A nanobody against a Pseudomonas purine NTP pyrophosphatase

The target was the non-canonical purine NTP pyrophosphatase of the Pseudomonas syringae group: MMLGFVTSNARKFSDAAQTFEHEGVPIKQVSLDVPEIQASSADEICRAKARFAAKHFSGTFFIEDSSFHIPVLNGFPGVYARYVLETLGVEGMLALLKGVTSRTCFFRSCIIYHDASGEQHEFNFVREGLYVTTCAEQATAGWSDLWRIIGIADKRNHYSRLDAVTQKQLDQEWREDNTFTRLIAHIKDSRHA

The starting binder was a 120-residue nanobody: QVQLQESGGGSVQAGGSLRLSCVASGSVSRVKDMDWYRQAPGKQRELVAGISSSGTTLYGDFVKGRFTISRDNAKNTVYLQMDSLKPEDTAVYYCAAFVQITRDESKQYWGHGTQVTVSS

Structure prediction before any mutation:
């Protein structure tokens, strides 16, 4: 049975599907009327959504939720990054950090995987080594507008301003280790167990 | 390693009440959400109720206010108070918990189950 990705976000599905197809674990998009859950952390939201999804889908599936955190702003916007982008925009977020010296940030992602036996597994991932740039760039490395303001800390620059060799190396590093690759590794290990 | 031990099952007439308990032991500091599921013969296992470590609850649609989940974090115990029981509630009731196994991973652990039988 083909693994379902429970999401209404076509961009998120399309990006994940490329990774999964490349690894030989094809996925399909599953659109369910999953209630919006308000909580302070992505893993709590993800677990709650997976419980409800299990009532409405009898196959294998997974759910993913992510959050974006700026420590100097006490973790804002957290799980509300999409809402903040839709209201303040990237320029509004930059305005919140005017004159701020510590500009570190990170992404947190959580997947709940519902396997063929009906058991659920949780995978958490944190993307560190990032900072919020002072200006928004036009091009991004990802599917979210947040990437217009994300710099690479050890390169001290935005992705779009790195040379082609460095960009290619970073792209490979990110493709090899992320929340989806953690799930894929688990699925492949289960096939050989 | 976390072990889950259910108790409180048994036989009761329709309209009666039972209280299930589930005690977690072992690496209990790693326990997150705790849940009750049930499975009747020939049916799929279904969520009865869940409760997070912060006390946030959720219930299966069939519960309709008849059951109440609660949790005592100091005793690592989750309870299911079942009132107004119906013959349709006859099932094996399982305790489950999400338990952190590594820094980045958690999974569900399950108890052995306790039989609840409701006679008409």
């Amino acid at each position: 049975m083909m693994l379902g990705f429970v999401t209404s976000n076509a961009r998120k599905f399309s990006d994940a599907a490329q990774t999964f197809e490349h690894e030989g674990v094809p996925i399909k998009q599953v659109s369910l009327d999953v209630p919006e859950i308000q909580a302070s952390s992505a893993d709590e939201i993800c677990r709650a959504k997976a419980r409800f999804a299990a009532k409405h889908f009898s196959g294998t599936f997974f759910i993913e939720d992510s959050s974006f955190h700026i420590p100097v702003l006490n973790g804002f916007p957290g799980v509300y990054a999409r809402y903040v982008l839709e209201t303040l925009g990237v320029e509004g977020m930059l305005a919140l950090l005017k004159g701020v010296t510590s500009r570190t940030c990170f992404f947190r992602s959580c997947i709940i995987y519902h396997d063929a036996s009906g058991e659920q597994h949780e995978f958490n991932f944190v993307r560190e080594g990032l900072y919020v740039t002072t200006c928004a760039e036009q091009a991004t490395a990802g599917w979210s507008d947040l990437w217009r303001i994300i710099g690479i800390a050890d390169k001290r620059n935005h992705y779009s301003r790195l040379d082609a060799v460095t960009q290619k190396q970073l792209d490979q590093e990110w493709r090899e280790d992320n929340t989806f690759t953690r799930l894929i590794a688990h699925i492949k290990d289960s096939r050989h167990a | 390693q976390v072990q889950l031990q259910e108790s409180g099952g048994g036989s009761v007439q329709a309209g009666g009440s039972l209280r299930l308990s589930c005690v977690a032991s072992g690496s209990v500091s790693r326990v997150k959400d705790m849940d009750w599921y049930r499975q009747a013969p020939g049916k799929q296992r279904e969520l009865v109720a869940g409760i997070s470590s912060s006390g946030t609850t959720l219930y299966g649609d069939f519960v309709k206010g008849r059951f109440t989940i609660s949790r005592d974090n100091a005793k690592n115990t989750v309870y299911l108070q079942m009132d107004s029981l119906k013959p349709e509630d006859t099932a094996v009731y399982y305790c489950a918990a999400f338990v952190q196994i590594t820094r980045d991973e958690s999974k569900q652990y399950w108890g052995h189950g306790t039989q609840v039988t409701v006679s008409s």

Residues are numbered sequentially along each chain, not by an antibody scheme. No experiments stand behind these structures or binding outcomes; all are computed predictions.

The site centred on a target helix carrying Asp43, Glu44, Arg47, Arg51 and Lys55, and a target strand including Gln120 to Asn124. In the binder's first recognition loop, CDR1, Lys32 formed salt bridges with target Asp43 and Glu122, Asp33 with both arginines, and Asp35 with Arg51. Binder Leu58, in CDR2, rested against that same Arg51, while framework Asp61 paired with target Lys55. In CDR3, Phe98 lay between helix and strand, and Asp104, Ser106 and Gln108 made backbone hydrogen bonds along the strand.

Each variant carried substitutions in the binder and was compared with the reference, meaning the best design so far.

When Ser54Thr and Ser106Arg were introduced, binding was predicted to weaken greatly. Binder Ser54 had grazed target Glu44, and Ser106 had lain against target Glu122. Arginine might seem a natural partner for that glutamate, but its bulk may not have fitted. The variant could not be placed reliably, leaving the cause uncertain.

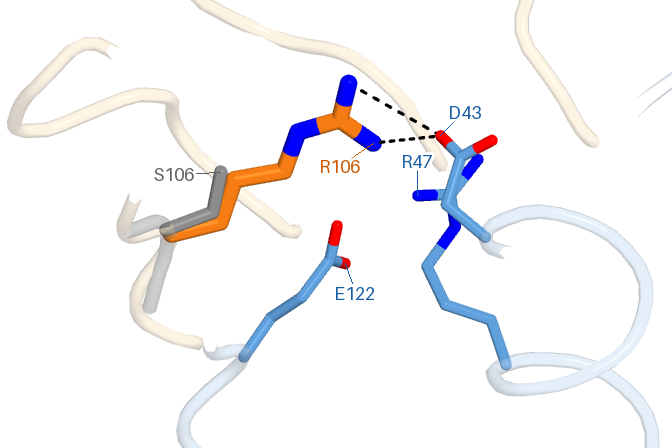
Ser106Arg with target Asp43, Arg47 and Glu122; close-ups show the old side chain gray, the new one orange and target residues blue. These views use one predicted model apiece and draw its polar contacts as dashes; the text goes by what most predictions agree on, which may be fewer bonds.

Evaluating Thr56Tyr with Leu58Phe suggested better predicted binding, and this variant became the reference. Binder Thr56 had only brushed target Glu44, whereas tyrosine packed against target Ile37. Phenylalanine kept leucine's contact with target Arg51 and added Phe52 and Lys55. Both rings plausibly covered more nonpolar surface, which includes the carbon stems of charged side chains, although their contributions were not separated.

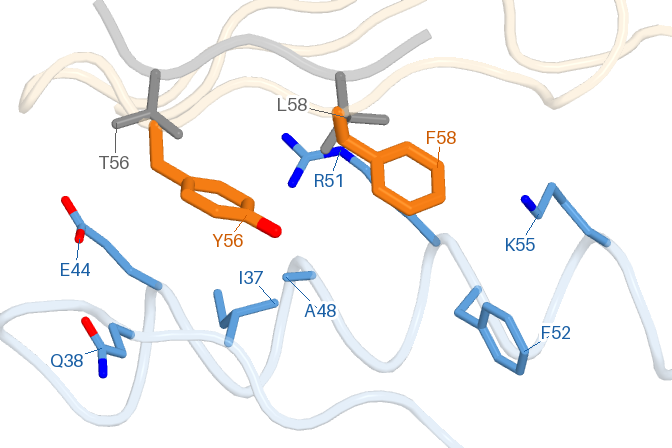
Leu58Phe and Thr56Tyr with target Ile37, Glu44, Arg51, Phe52 and Lys55.

For Ser52Ile with Gln108Asp, the model expected binding to fall sharply. No dependable complex emerged. Isoleucine lacked the hydroxyl with which binder Ser52 could hydrogen-bond to target Glu44. Aspartate could in principle preserve Gln108's backbone pairing with target Gln120, but its shorter, charged side chain could not donate a hydrogen bond.

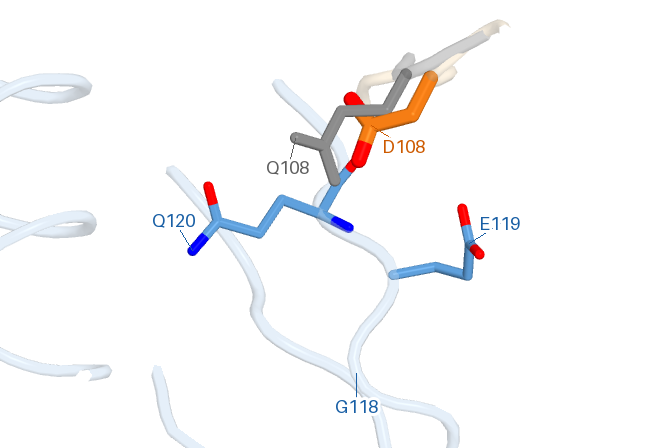
Gln108Asp, overlaid on the earlier pose, with target Gly118, Glu119 and Gln120.

The predicted outcome of Ser52Asn with Tyr59His was a loss of binding. Binder Asn52 made only marginal contact with target Glu44, giving up serine's hydrogen bond and packing, while position 59 skimmed target Lys55 both before and after. The clearer change was thus at 52, hinting that polarity alone was insufficient and that size mattered too.

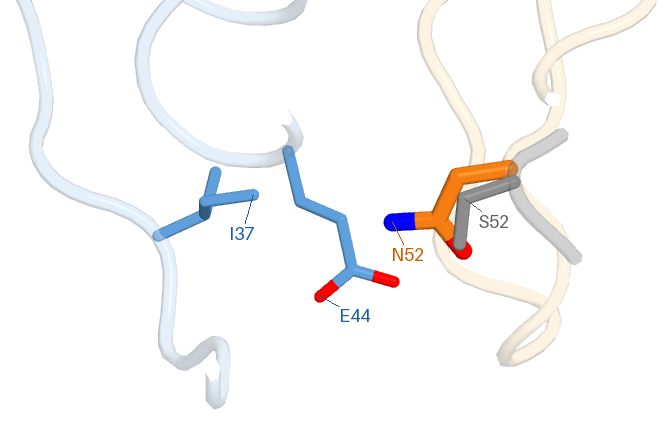
Ser52Asn with target Ile37 and Glu44.

With Gly50Arg and Tyr56Phe, predicted affinity was greatly diminished, and the binder's position became uncertain. Binder Gly50 had sat just within reach of target Arg51, so arginine probably brought crowding and charge repulsion. Phenylalanine retained the ring that had met target Ile37, making it the milder change chemically, but its own effect was unknown.

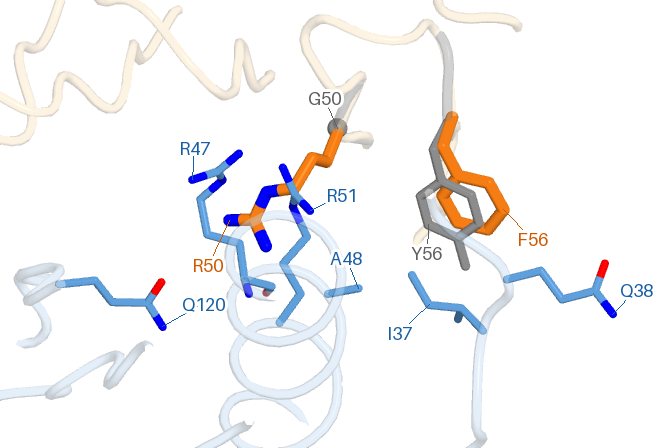
Tyr56Phe and Gly50Arg, overlaid on the earlier pose, with target Ile37, Arg47 and Arg51.

The variant with Asp33Tyr and Ser52Leu was, simply put, predicted to bind far worse. It gave no trustworthy structure. Tyrosine removed the charge that had paired with target Arg47 and Arg51, and leucine removed the hydroxyl beside target Glu44. Either exchange of a compact polar group for bulk could have been costly.

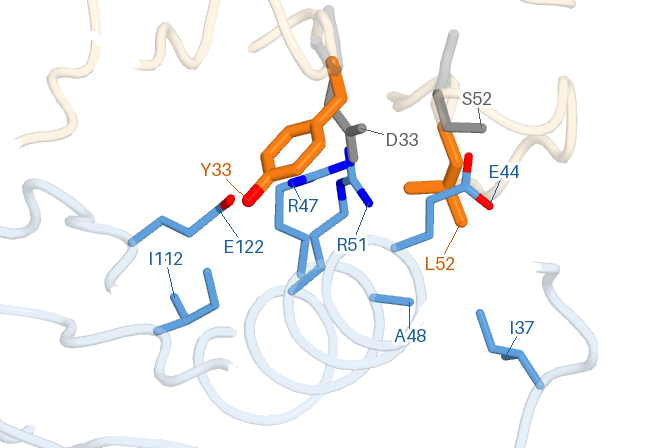
Asp33Tyr and Ser52Leu, overlaid on the earlier pose, with target Glu44, Arg47 and Arg51.

Introducing Phe98Glu and Glu105Phe weakened predicted binding severely, leaving no reliable placement. Binder Phe98 had packed against target Arg47, Gln120 and Glu122, and glutamate replaced that broad ring with a negative charge near another. Any benefit from a ring at binder position 105, beside target Phe123, was not visible in this pairing.

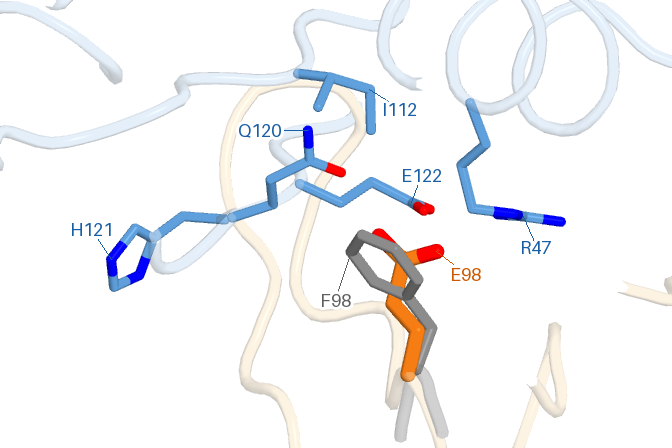
Phe98Glu, overlaid on the earlier pose, with target Arg47, Gln120 and Glu122.

Modelling Asp33Lys with Glu105Ser suggested much poorer binding. The new contacts could not be established, but lysine reversed the charge facing target Arg47 and Arg51, presumably turning attraction into repulsion. Serine also shortened the side chain that had leaned on target Phe123.

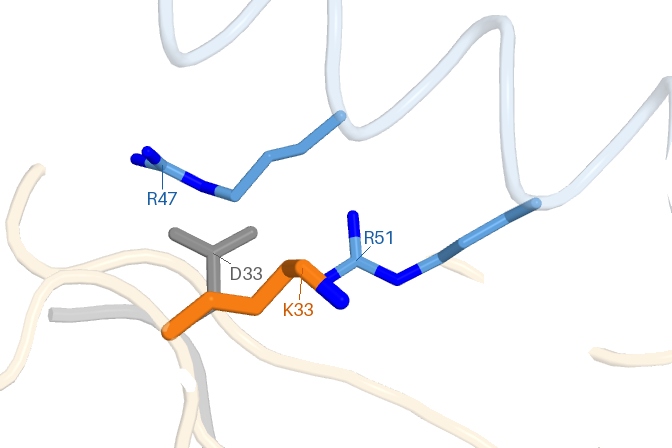
Asp33Lys, overlaid on the earlier pose, with target Arg47 and Arg51.

For Lys32Ser with Phe98Ala, binding was expected to drop steeply, and no convincing arrangement was found. Serine could not reproduce lysine's salt bridges to target Asp43 and Glu122, and alanine could not fill the ring's space. Both original residues had touched target Arg47, so the pair probably stripped support from the same patch.

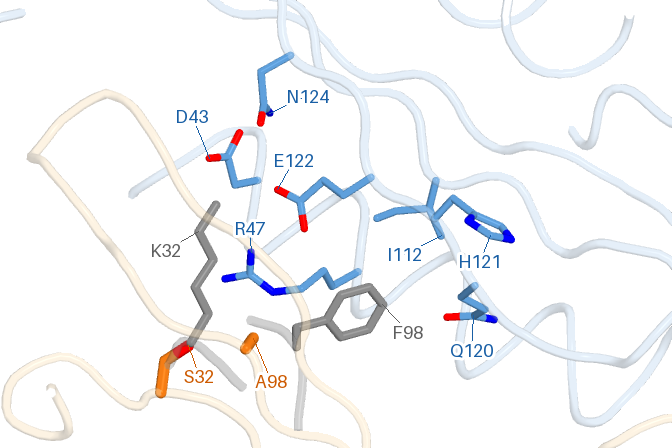
Phe98Ala and Lys32Ser with target Asp43, Arg47, Ile112 and Glu122.

The computed outcome of Ser54Leu with Ser106Arg was a large loss of binding, without a credible pose. In this reference, binder Ser54 hydrogen-bonded to target Glu44, which a leucine side chain could not do. Arginine at binder position 106 had now accompanied two large losses, but both variants also changed position 54, so the blame could not be assigned.

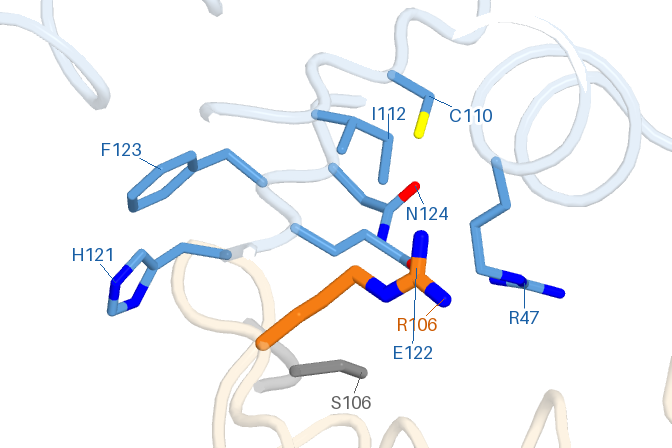
Ser106Arg, overlaid on the earlier pose, with target Arg47, His121, Glu122 and Phe123.

Tyr56Met with Phe98Gln left predicted affinity far below the reference. Binder Met56 reached target Ile37, Glu44 and Ala48, but Gln98 kept only target Glu122, losing Arg47 and Gln120. Binder Lys32 also lost its salt bridge to that glutamate. New contacts elsewhere, including a salt bridge from binder Arg103 to target Glu128, apparently could not compensate for a loosened centre.

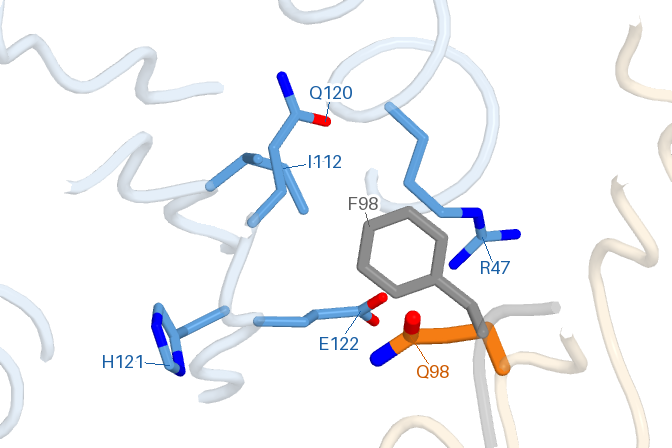
Phe98Gln with target Arg47, Ile112, Gln120 and Glu122.

The variant carrying Phe98Trp and Glu105Tyr was predicted to bind better, and it became the reference. Tryptophan retained target Arg47, Gln120 and Glu122 while also reaching Ile112 and His121. Tyrosine kept target Phe123, packed against His121 and His186, and hydrogen-bonded to His121. Further hydrogen bonds joined binder Tyr37 to target Gln120 and binder Ser54 to target Ser40. Together, the larger aromatic side chains seemed to cover the strand more fully.

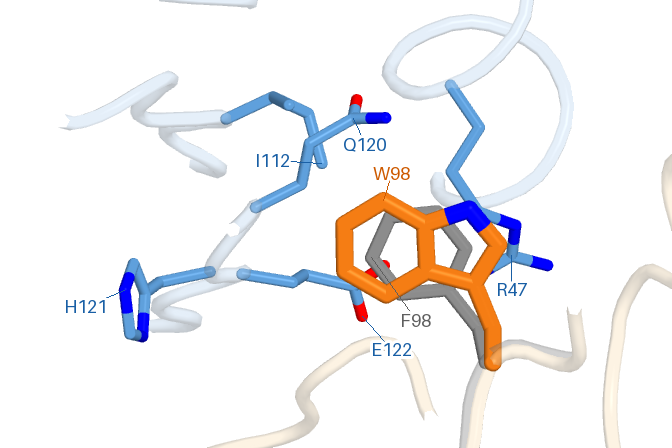
Phe98Trp with target Arg47, Ile112, Gln120, His121 and Glu122.

Once Ser54Asn and Phe58Glu were introduced, modelled binding weakened greatly. Binder Asn54 lost the hydrogen bonds to target Ser40 and Glu44. Binder Glu58 gained a salt bridge to target Arg51 but surrendered the ring's packing, and CDR1 lost contacts with target Asp43 and Arg47. A complementary charge was evidently not enough to offset these losses.

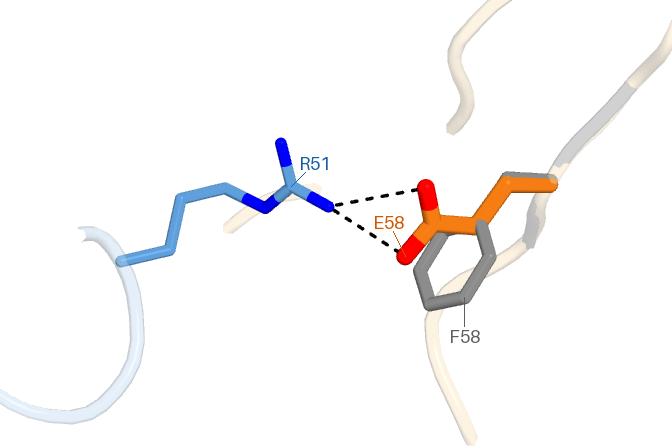
Phe58Glu with target Arg51, the old binder overlaid on the new pose.

Assessing Asp33Gly with Lys107Arg pointed to much poorer predicted binding, with no well-defined complex. Binder Lys107 had scarcely met target Gln120 and His121, and arginine preserved its charge. Glycine was the likelier cause, since it removed the salt bridges to target Arg47 and Arg51 and may have loosened the loop.

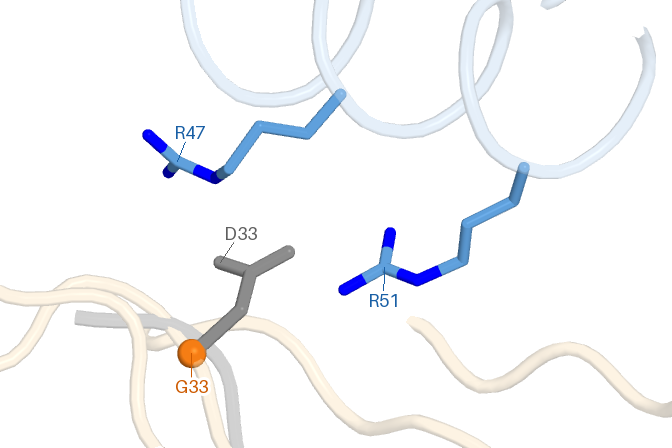
Asp33Gly, overlaid on the earlier pose, with target Arg47 and Arg51.

For Phe58Arg with Tyr105Asn, the model expected a large fall in binding. Binder Arg58 put positive charge beside target Arg51, which also lost its salt bridge to binder Asp33. Binder Asn105 still touched target Phe123 but reached neither histidine. Repulsion and reduced packing may both have contributed.

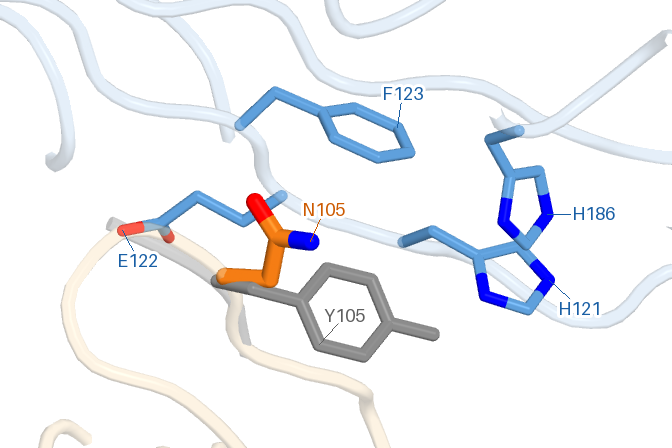
Tyr105Asn with target His121, Glu122, Phe123 and His186.

The outcome of Tyr56Thr with Phe58Leu, which restored the starting residues there, was a large predicted loss of binding. Threonine made no stable contact where tyrosine had covered target Ile37, Ala39 and Ala48, and leucine merely grazed target Arg51. This supported the value of the CDR2 aromatic pair even after CDR3 had changed.

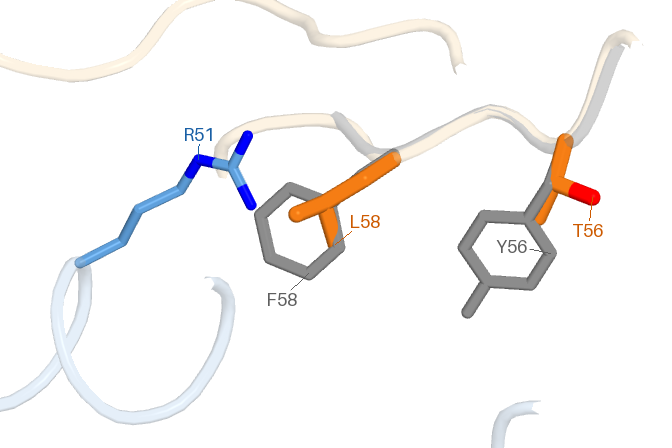
Phe58Leu and Tyr56Thr with target Arg51, the old binder overlaid on the new pose.

With Ile51Asp and Trp98Phe, predicted affinity was roughly retained, and the reference stayed unchanged. Binder position 51 lost only a glancing contact with target Arg51. Phenylalanine kept all of tryptophan's partners except target His121, while surrounding hydrogen bonds rearranged. Either ring therefore seemed acceptable, hinting that binder Tyr105 mattered in the earlier gain, though Ile51Asp prevented a clean comparison.

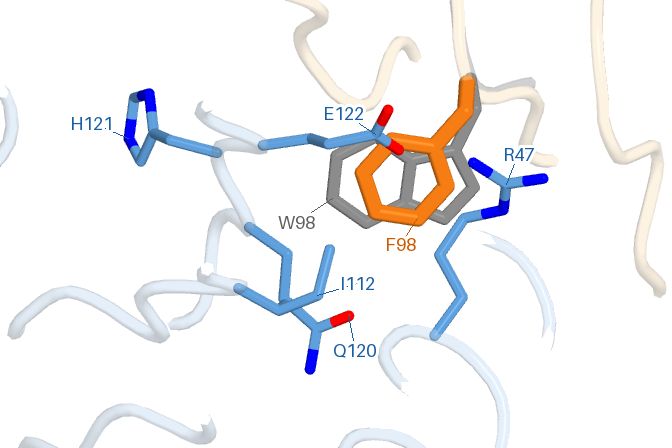
Trp98Phe with target Arg47, Ile112, Gln120, His121 and Glu122.

As for Phe58Val with Tyr105Ile, this variant was predicted to bind far worse. Valine kept target Arg51 but lost Phe52 and Lys55, and isoleucine exchanged tyrosine's contacts for a faint one with target Glu122. Hydrophobicity alone appeared insufficient without the reach and flat faces of the rings.

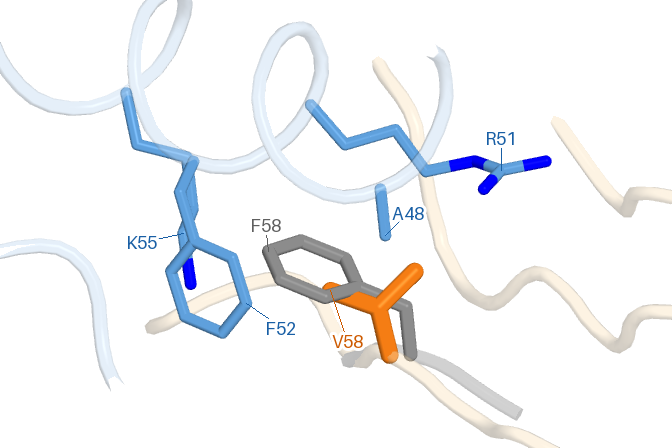
Phe58Val with target Ala48, Arg51, Phe52 and Lys55.

The best design carried Thr56Tyr, Leu58Phe, Phe98Trp and Glu105Tyr. Its interface was modelled with confidence, and its predicted binding was far better than that of the start.

Its sequence was: QVQLQESGGGSVQAGGSLRLSCVASGSVSRVKDMDWYRQAPGKQRELVAGISSSGYTFYGDFVKGRFTISRDNAKNTVYLQMDSLKPEDTAVYYCAAWVQITRDYSKQYWGHGTQVTVSS

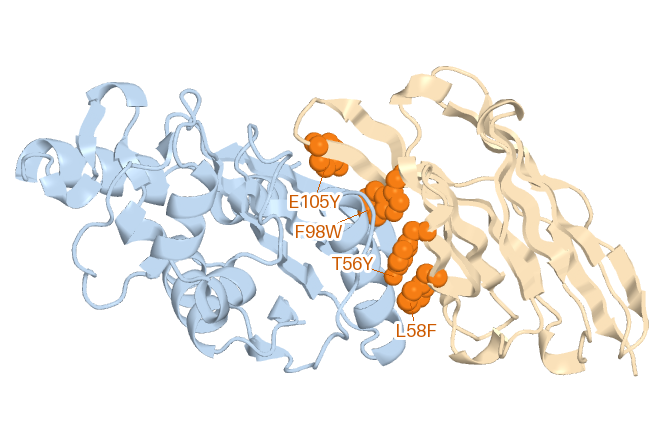
The whole final complex, with the target pale blue, the binder pale orange and side chains that differ from the start as orange spheres.

Against this target, the predictions favored aromatic packing around a charge-matched centre. On the binder, that meant tyrosine at 56 against the target's Ile37 loop, phenylalanine at 58 across target Arg51, Phe52 and Lys55, tryptophan or phenylalanine at 98 between helix and strand, and tyrosine at 105 among target His121, Phe123 and His186. They also favored keeping binder Asp33 opposite the target arginines, Lys32 opposite the target acids, and small hydrogen-bonding serines at 52 and 54 near target Glu44. The salt bridges of binder Asp35 and Asp61, neither of which was varied, remained in the best design, as did backbone pairing through binder positions 104, 106 and 108.

The predictions disfavored variants that removed the acid at binder position 33, enlarged 50, 52, 54 or 106, put aspartate at 108, or replaced the interface rings with charged, aliphatic or small polar side chains. Because substitutions always came in pairs, these preferences were firmest where several different variants agreed, as at binder positions 33, 52, 58 and 98.